The target is a bacterial IS200/IS605 family transposase.

Target sequence: MRRSFTQLWVHCVWATWDRTPLLVSDGERAVYVAIPAKCDDLGCEPLAIGGIADHVHLVVRIPATLAVARLMKEVKGASSHLVTHQISSGDFFKWHGSYGALTVGKDSVNAVKAYIERQEEHHNAVTIVADWEQCGTNEE

Starting nanobody, numbered sequentially like the target: QVQLVESGGGLVQAGGSLRLSCAASGSKRRIYYMGWYRQAPGKQRELVAAIILGTRLEYADSVKGRFTLSRDNAKNTVYLQMNSLKPEDTAVYYCNVMYYPDYWGQGTQVTVSS

This is the structural model for those sequences.
């Protein structure tokens, strides 16, 4: 059996509903566990996950057969379900419907990982990379 | 089922050090989250330190600079090096693996005397 050679990395970013600071305490932990686990189920390799209370970054290697929209639907669904049904006692948790996704070249993967792993520091020190913080529009 | 083996707790004088370890076995999928929580009498269980995806480290503010978490991914084992211990660090320390389903160790007592 032979397969095509692919190295496809995507940097995904998305926010909580209305940018409400919902990623706190056990809910934050649940999200950071559920998303990589779902990536694994989809045949992806999660490389880094991070964020602050109102948004999440993920850099992930994806198979050529997986649409980014499907990846996002699946990881948002799994994490939201875990928070609302397994961790939080009926507390509100909802993702915003949109997301940002950027391709990542091989030479940039480590820089994106490092950025994702230090999200609190970047936001506190105002050293954010604006193009990497685009979560999509929510004008509706 | 995931099984957790904890070791390294005990009694130590203030300013001393302890090293906790926790080995996980029996997981059918990759373990992406391992960490330590602690609970002092009359208080809620709180996060001490955790490692996500084998590289992302999170620490409680009260232990930053004094505690160091590391992981041996091949062995699914985490180590918590606790330096400059204070009486306020006295608690039962619990190893935690995977939020869903959550697995917890039996807990190990750390007592820091003045």

All structures and binding changes here are computed predictions, unconfirmed by measurement.

Q: How does R56->Y/N96->F affect the binder's affinity for the target?

A: Predicted affinity decreases. In the starting binder, R56 in CDR2 rests against target Y32, and N96 in CDR3 hydrogen-bonds to target R29. Phenylalanine cannot make that bond, but the mutant has no reliable pose to show which swap matters.

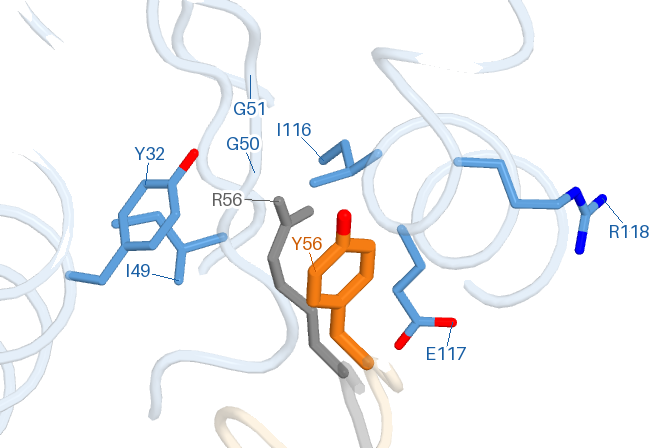
R56->Y near target Y32, I49 and E117, with the old side chain gray, the new one orange and target residues blue. Throughout, dashed lines are the polar contacts of just the one model drawn; the text counts only contacts that most of the models share.

Q: How does predicted affinity change with Y33->D/Y100->F?

A: It falls. Binder Y33 in CDR1 lies against target R29 and V33, and binder Y100 in CDR3 against target L82 and Q86. The placement becomes uncertain, though losing a whole ring at 33 seems more disruptive than losing a hydroxyl at 100.

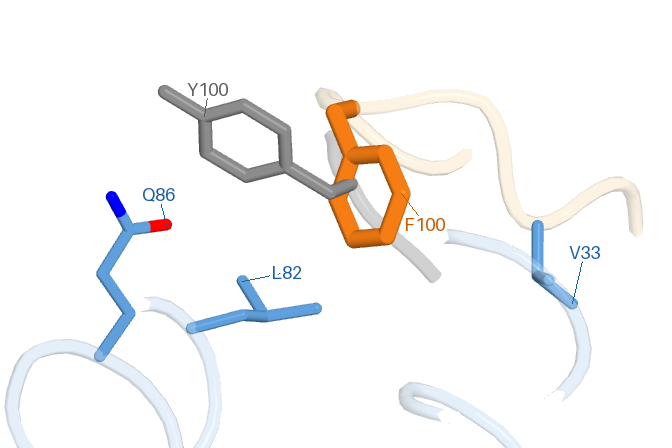
Y100->F beside target V33, L82 and Q86.

Q: Does R30->K/T55->S hurt or help binding?

A: It is predicted to help, and both swaps are kept. Binder position 30 in CDR1 still only grazes target D40, and serine at 55 in CDR2 preserves threonine's hydrogen bond to target E117. Binder M98 gains contact with target R29, but the swapped residues' own contacts do not explain the improvement.

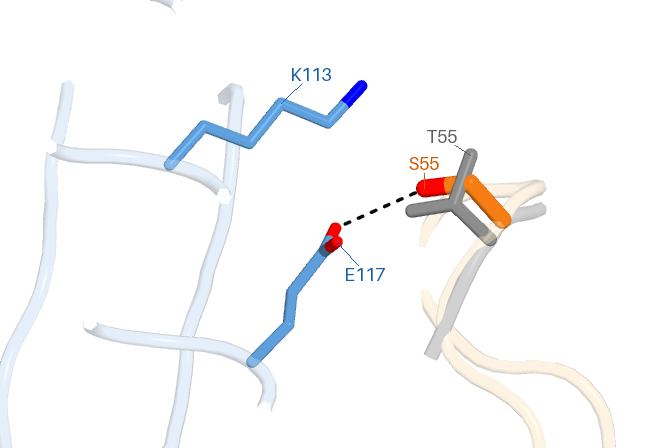
T55->S beside target K113 and E117.

Q: Consider Y33->E/R56->Y. Does it raise, lower or preserve binding?

A: It lowers predicted binding relative to the best design so far. Binder E33 still touches target V33 but loses target R29, despite their opposite charges. Binder Y56 contacts target Y32 and G50 and hydrogen-bonds to target E28, giving up arginine's bond to the backbone of target I49. The new contacts apparently do not repay the losses.

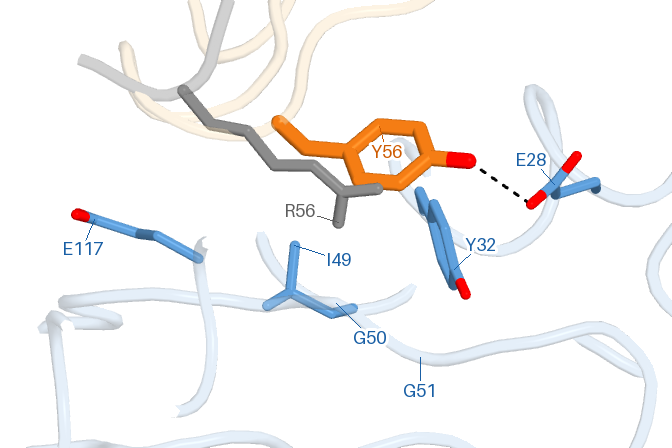
R56->Y among target E28, Y32, I49 and G50.

Q: What is the net effect of Y33->R/R56->I?

A: A large predicted loss, with no dependable pose. Arginine at binder 33 may repel target R29, where tyrosine packed. Isoleucine at binder 56 has no side-chain donor for the target's I49 backbone.

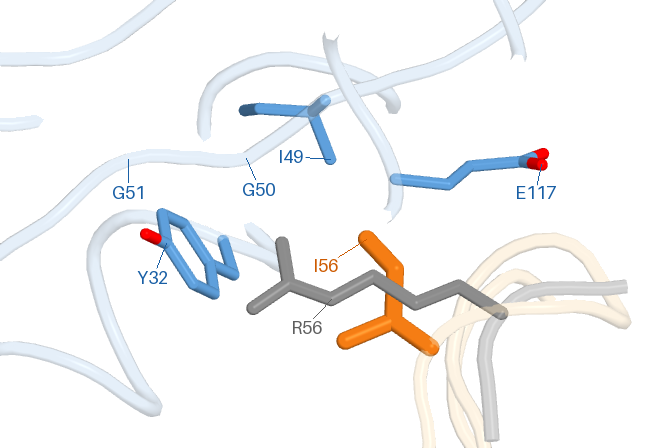
R56->I near target Y32, I49 and E117.

Q: What does R29->N/Y33->W do to affinity?

A: Predicted affinity decreases. The binder's R29 in CDR1 forms a salt bridge with target D41, whereas the shorter, neutral asparagine finds no lasting partner. Binder W33 keeps contact with the target's R29 but loses target V33, so a bigger ring does not cover more here.

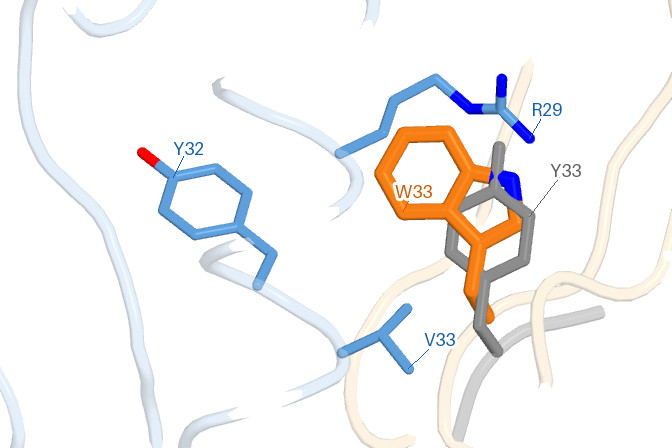
Y33->W beside target R29, Y32 and V33.

Q: How does predicted affinity respond to Y32->F/M98->V?

A: It holds about steady, and neither swap is kept. In CDR1, binder F32 covers target P36, A37, D40 and P46 just as tyrosine does, suggesting that the ring does the packing. In CDR3, binder V98 retains target R29 and V33 but loses target A30. Binder K30 gains a salt bridge to target D40.

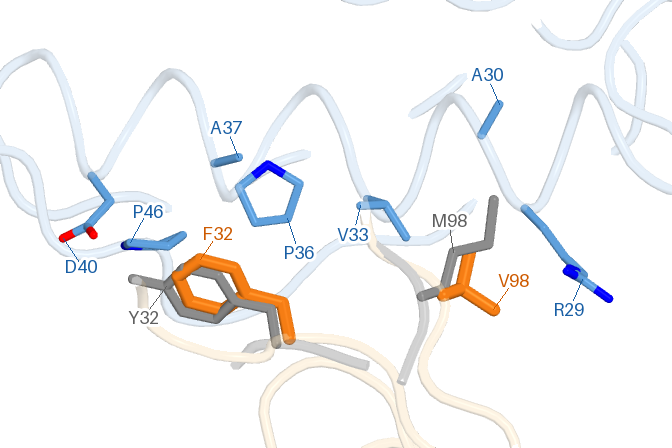
Y32->F and M98->V with target R29, V33, P36 and D40.

Q: Does Y32->V/R56->V hurt or help?

A: It is predicted to hurt. Binder V32 reaches only target P36, and binder V56 loses both the target's Y32 ring and its I49 backbone. Valine seems too short at both sites, and new contacts from binder I52 and S55 do not compensate.

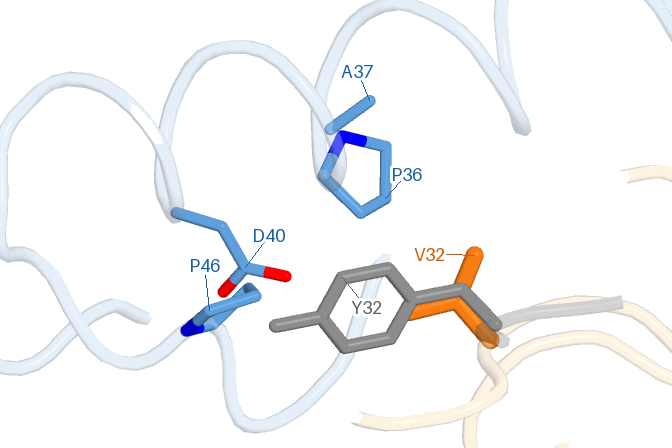
Y32->V facing target P36, A37, D40 and P46.

Q: Consider Y33->R/R56->Y. Is binding raised, lowered or preserved?

A: Predicted binding is sharply lowered, and no convincing pose emerges. This mutant differs from Y33->E/R56->Y only at binder 33, so arginine appears more costly there than glutamate. That fits repulsion from target R29.

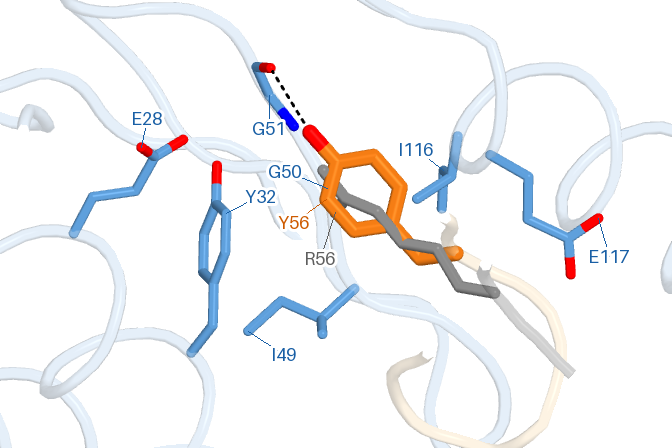
R56->Y near target E28, Y32 and I49.

Q: What is the net effect of Y99->D/P101->G?

A: A large predicted gain, and both CDR3 swaps are carried forward. Binder 99 only brushes target V33 before and after, and binder 101 has no stable contact either way. Elsewhere, binder K30 gains a salt bridge to target D40, and binder Y32 trades target P46 for V33. The binder's framework Y37 loses its hydrogen bond to target R29. A more flexible loop may let the binder settle better, but the contacts cannot credit either swap.

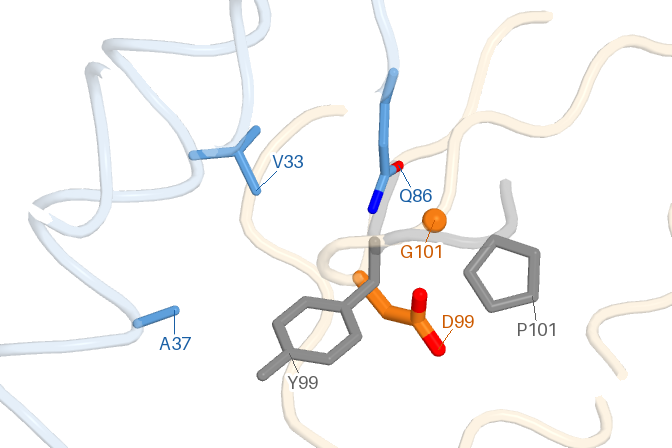
Y99->D and P101->G near target V33, A37 and Q86.

Q: How does Y32->W/D102->G affect affinity?

A: Predicted affinity decreases greatly from the new best design so far. Binder W32 still covers target V33, P36 and A37, but lacks the hydrogen bond that tyrosine now makes to target D40. Glycine at 102 in CDR3 removes a salt bridge to target R29. The binder shifts, and although its R56 pairs with target E28, its R29 and K30 lose their bridges to target D41 and D40.

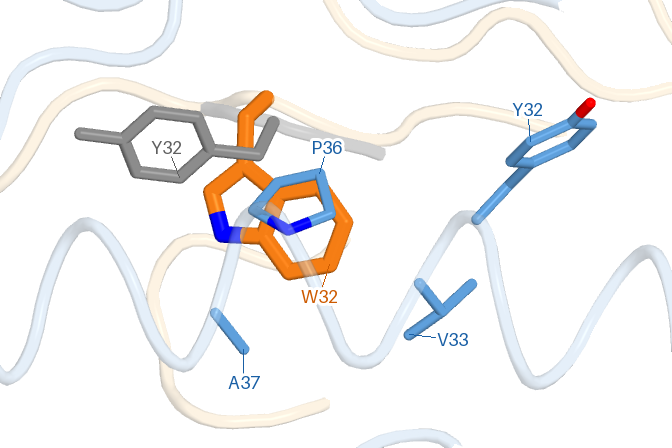
Y32->W near target V33, P36 and A37, with the old binder overlaid on the new pose.

Q: What happens to predicted affinity with K30->E/N96->E?

A: It falls steeply. Binder E30 puts a negative charge near target D40, ending lysine's salt bridge. Binder E96 turns asparagine's hydrogen bond with target R29 into a salt bridge. This may add little because binder D102 already pairs with that arginine.

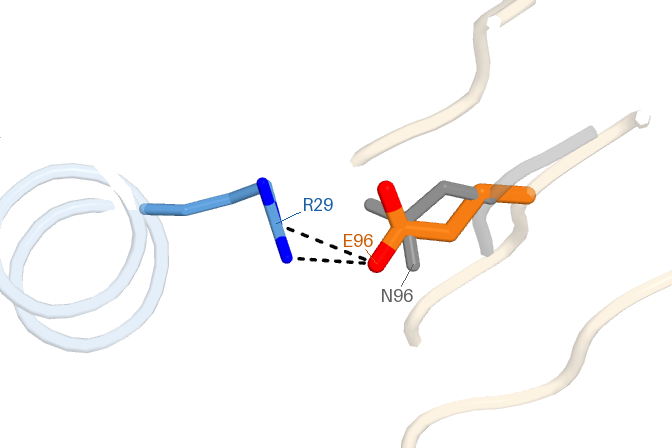
N96->E beside target R29.

Q: Does Y32->I/N96->D hurt or help?

A: It is predicted to hurt badly. Binder I32 keeps target V33 and P36 but loses target A37 and D40, and binder K30's salt bridge goes too. Binder D96 forms a salt bridge with target R29, yet an acid here again fails to offset losses around target D40.

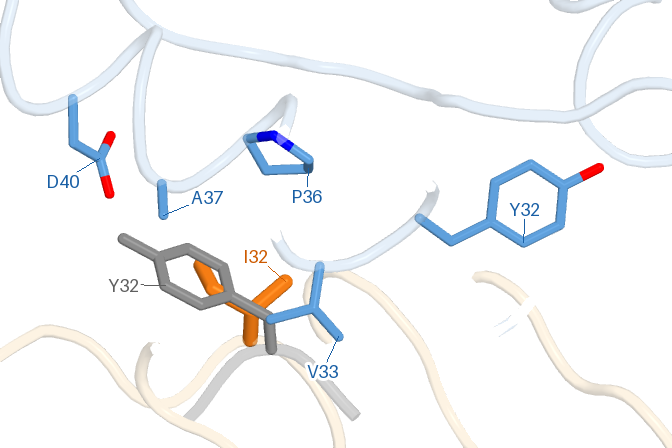
Y32->I among target V33, P36, A37 and D40.

Q: Consider R56->E/G101->D. Does it raise, lower or preserve binding?

A: It lowers predicted binding. Binder E56 still hydrogen-bonds to the target's I49 backbone, but leaves target Y32 for A48 and brings a like charge close to target E117. That backbone bond alone seems insufficient. Binder 101 still makes no lasting contact, and binder R29 loses its bridge to target D41.

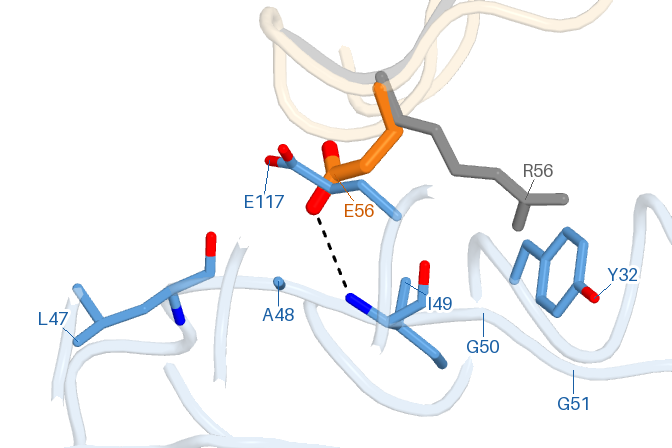
R56->E among target Y32, A48, I49 and E117.

Q: What is the net effect of Y100->T/G101->L?

A: Essentially none is predicted, and the swaps are not kept. Binder Y100 now lies against target A34, A37 and L82, whereas threonine only skims that area. Binder L101 finds no partner, and binder Y37 regains its hydrogen bond to target R29. Neither the ring at 100 nor glycine at 101 appears essential.

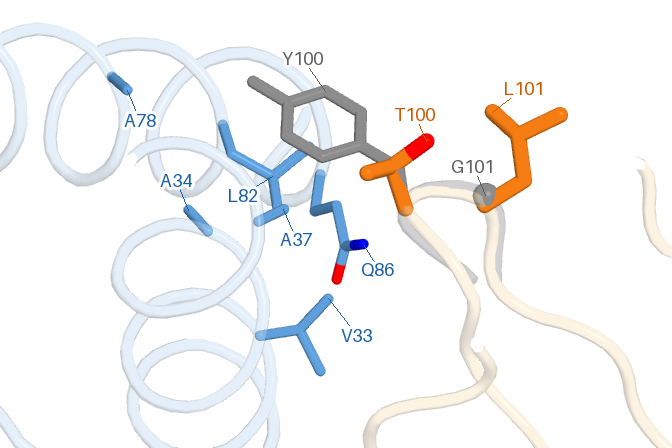
Y100->T and G101->L near target A34, A37, L82 and Q86.

Q: What does R56->P/D102->S do to affinity?

A: Predicted affinity decreases. Binder P56 loses arginine's contacts with target Y32, I49 and E117, and the neutral binder S102 no longer pairs with target R29. Binder E58 takes up that arginine, but binder K30 loses its bridge to target D40, and binder Y32 slips from target V33 and A37 toward P46.

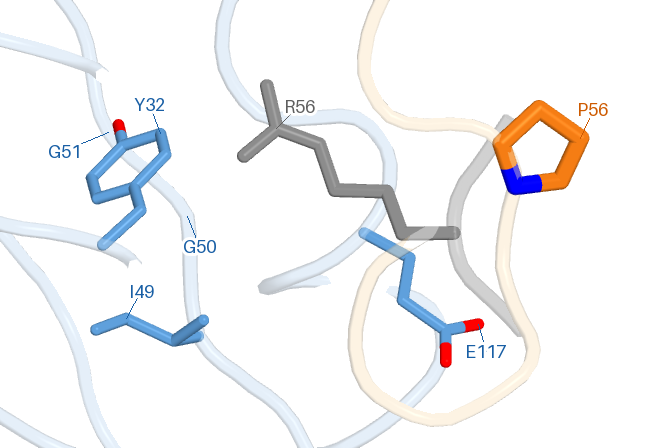
R56->P near target Y32, I49 and E117.

Q: How does predicted affinity change with Y32->G/N96->T?

A: It falls a long way, and the model cannot place the binder with confidence. Glycine removes the ring covering target V33, P36, A37 and D40, while threonine may not reach target R29 as asparagine does. Either could contribute.

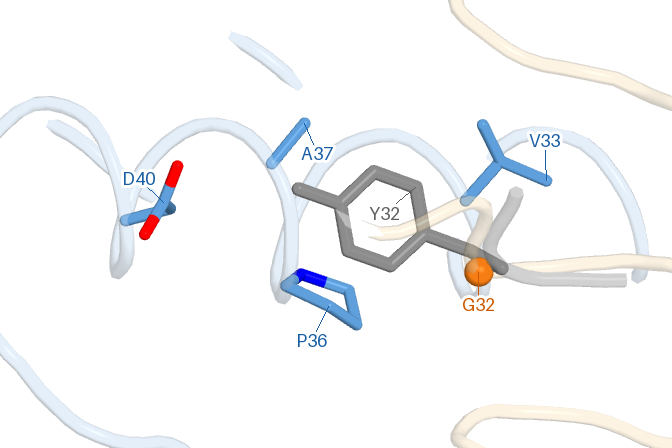
Y32->G facing target V33, P36, A37 and D40.

The best design overall carries R30->K/T55->S/Y99->D/P101->G. It is predicted to bind far better than the start, with a confidently modelled interface.

Final sequence: QVQLVESGGGLVQAGGSLRLSCAASGSKRKIYYMGWYRQAPGKQRELVAAIILGSRLEYADSVKGRFTLSRDNAKNTVYLQMNSLKPEDTAVYYCNVMDYGDYWGQGTQVTVSS

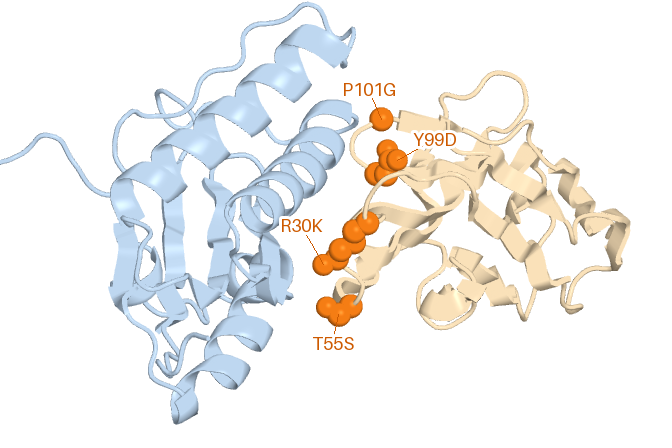
The final complex, with the target pale blue, the binder pale orange and the changed side chains as orange spheres.

The predictions favor a binder that surrounds target R29, with tyrosine at binder 33, asparagine at 96 and aspartate at 102, supported by packing from binder Y37 and M98. They favor tyrosine or phenylalanine at binder 32 over the helical patch around target P36, and positive side chains at binder 29 and 30 facing target D41 and D40. In CDR2, binder L53 covers target P36, P46 and A48, a small hydroxyl side chain at 55 meets target E117, and arginine at 56 spans target Y32, I49 and E117. Binder positions 99 to 101 look more adaptable.

Because swaps come in pairs, individual effects remain inferences. Even so, the predictions argue against small or aliphatic residues and tryptophan at binder 32, charges at 33 (especially arginine), acids at 30 or 56, and giving up R56, N96 or D102. A new salt bridge is not enough to raise predicted affinity when established contacts are lost with it.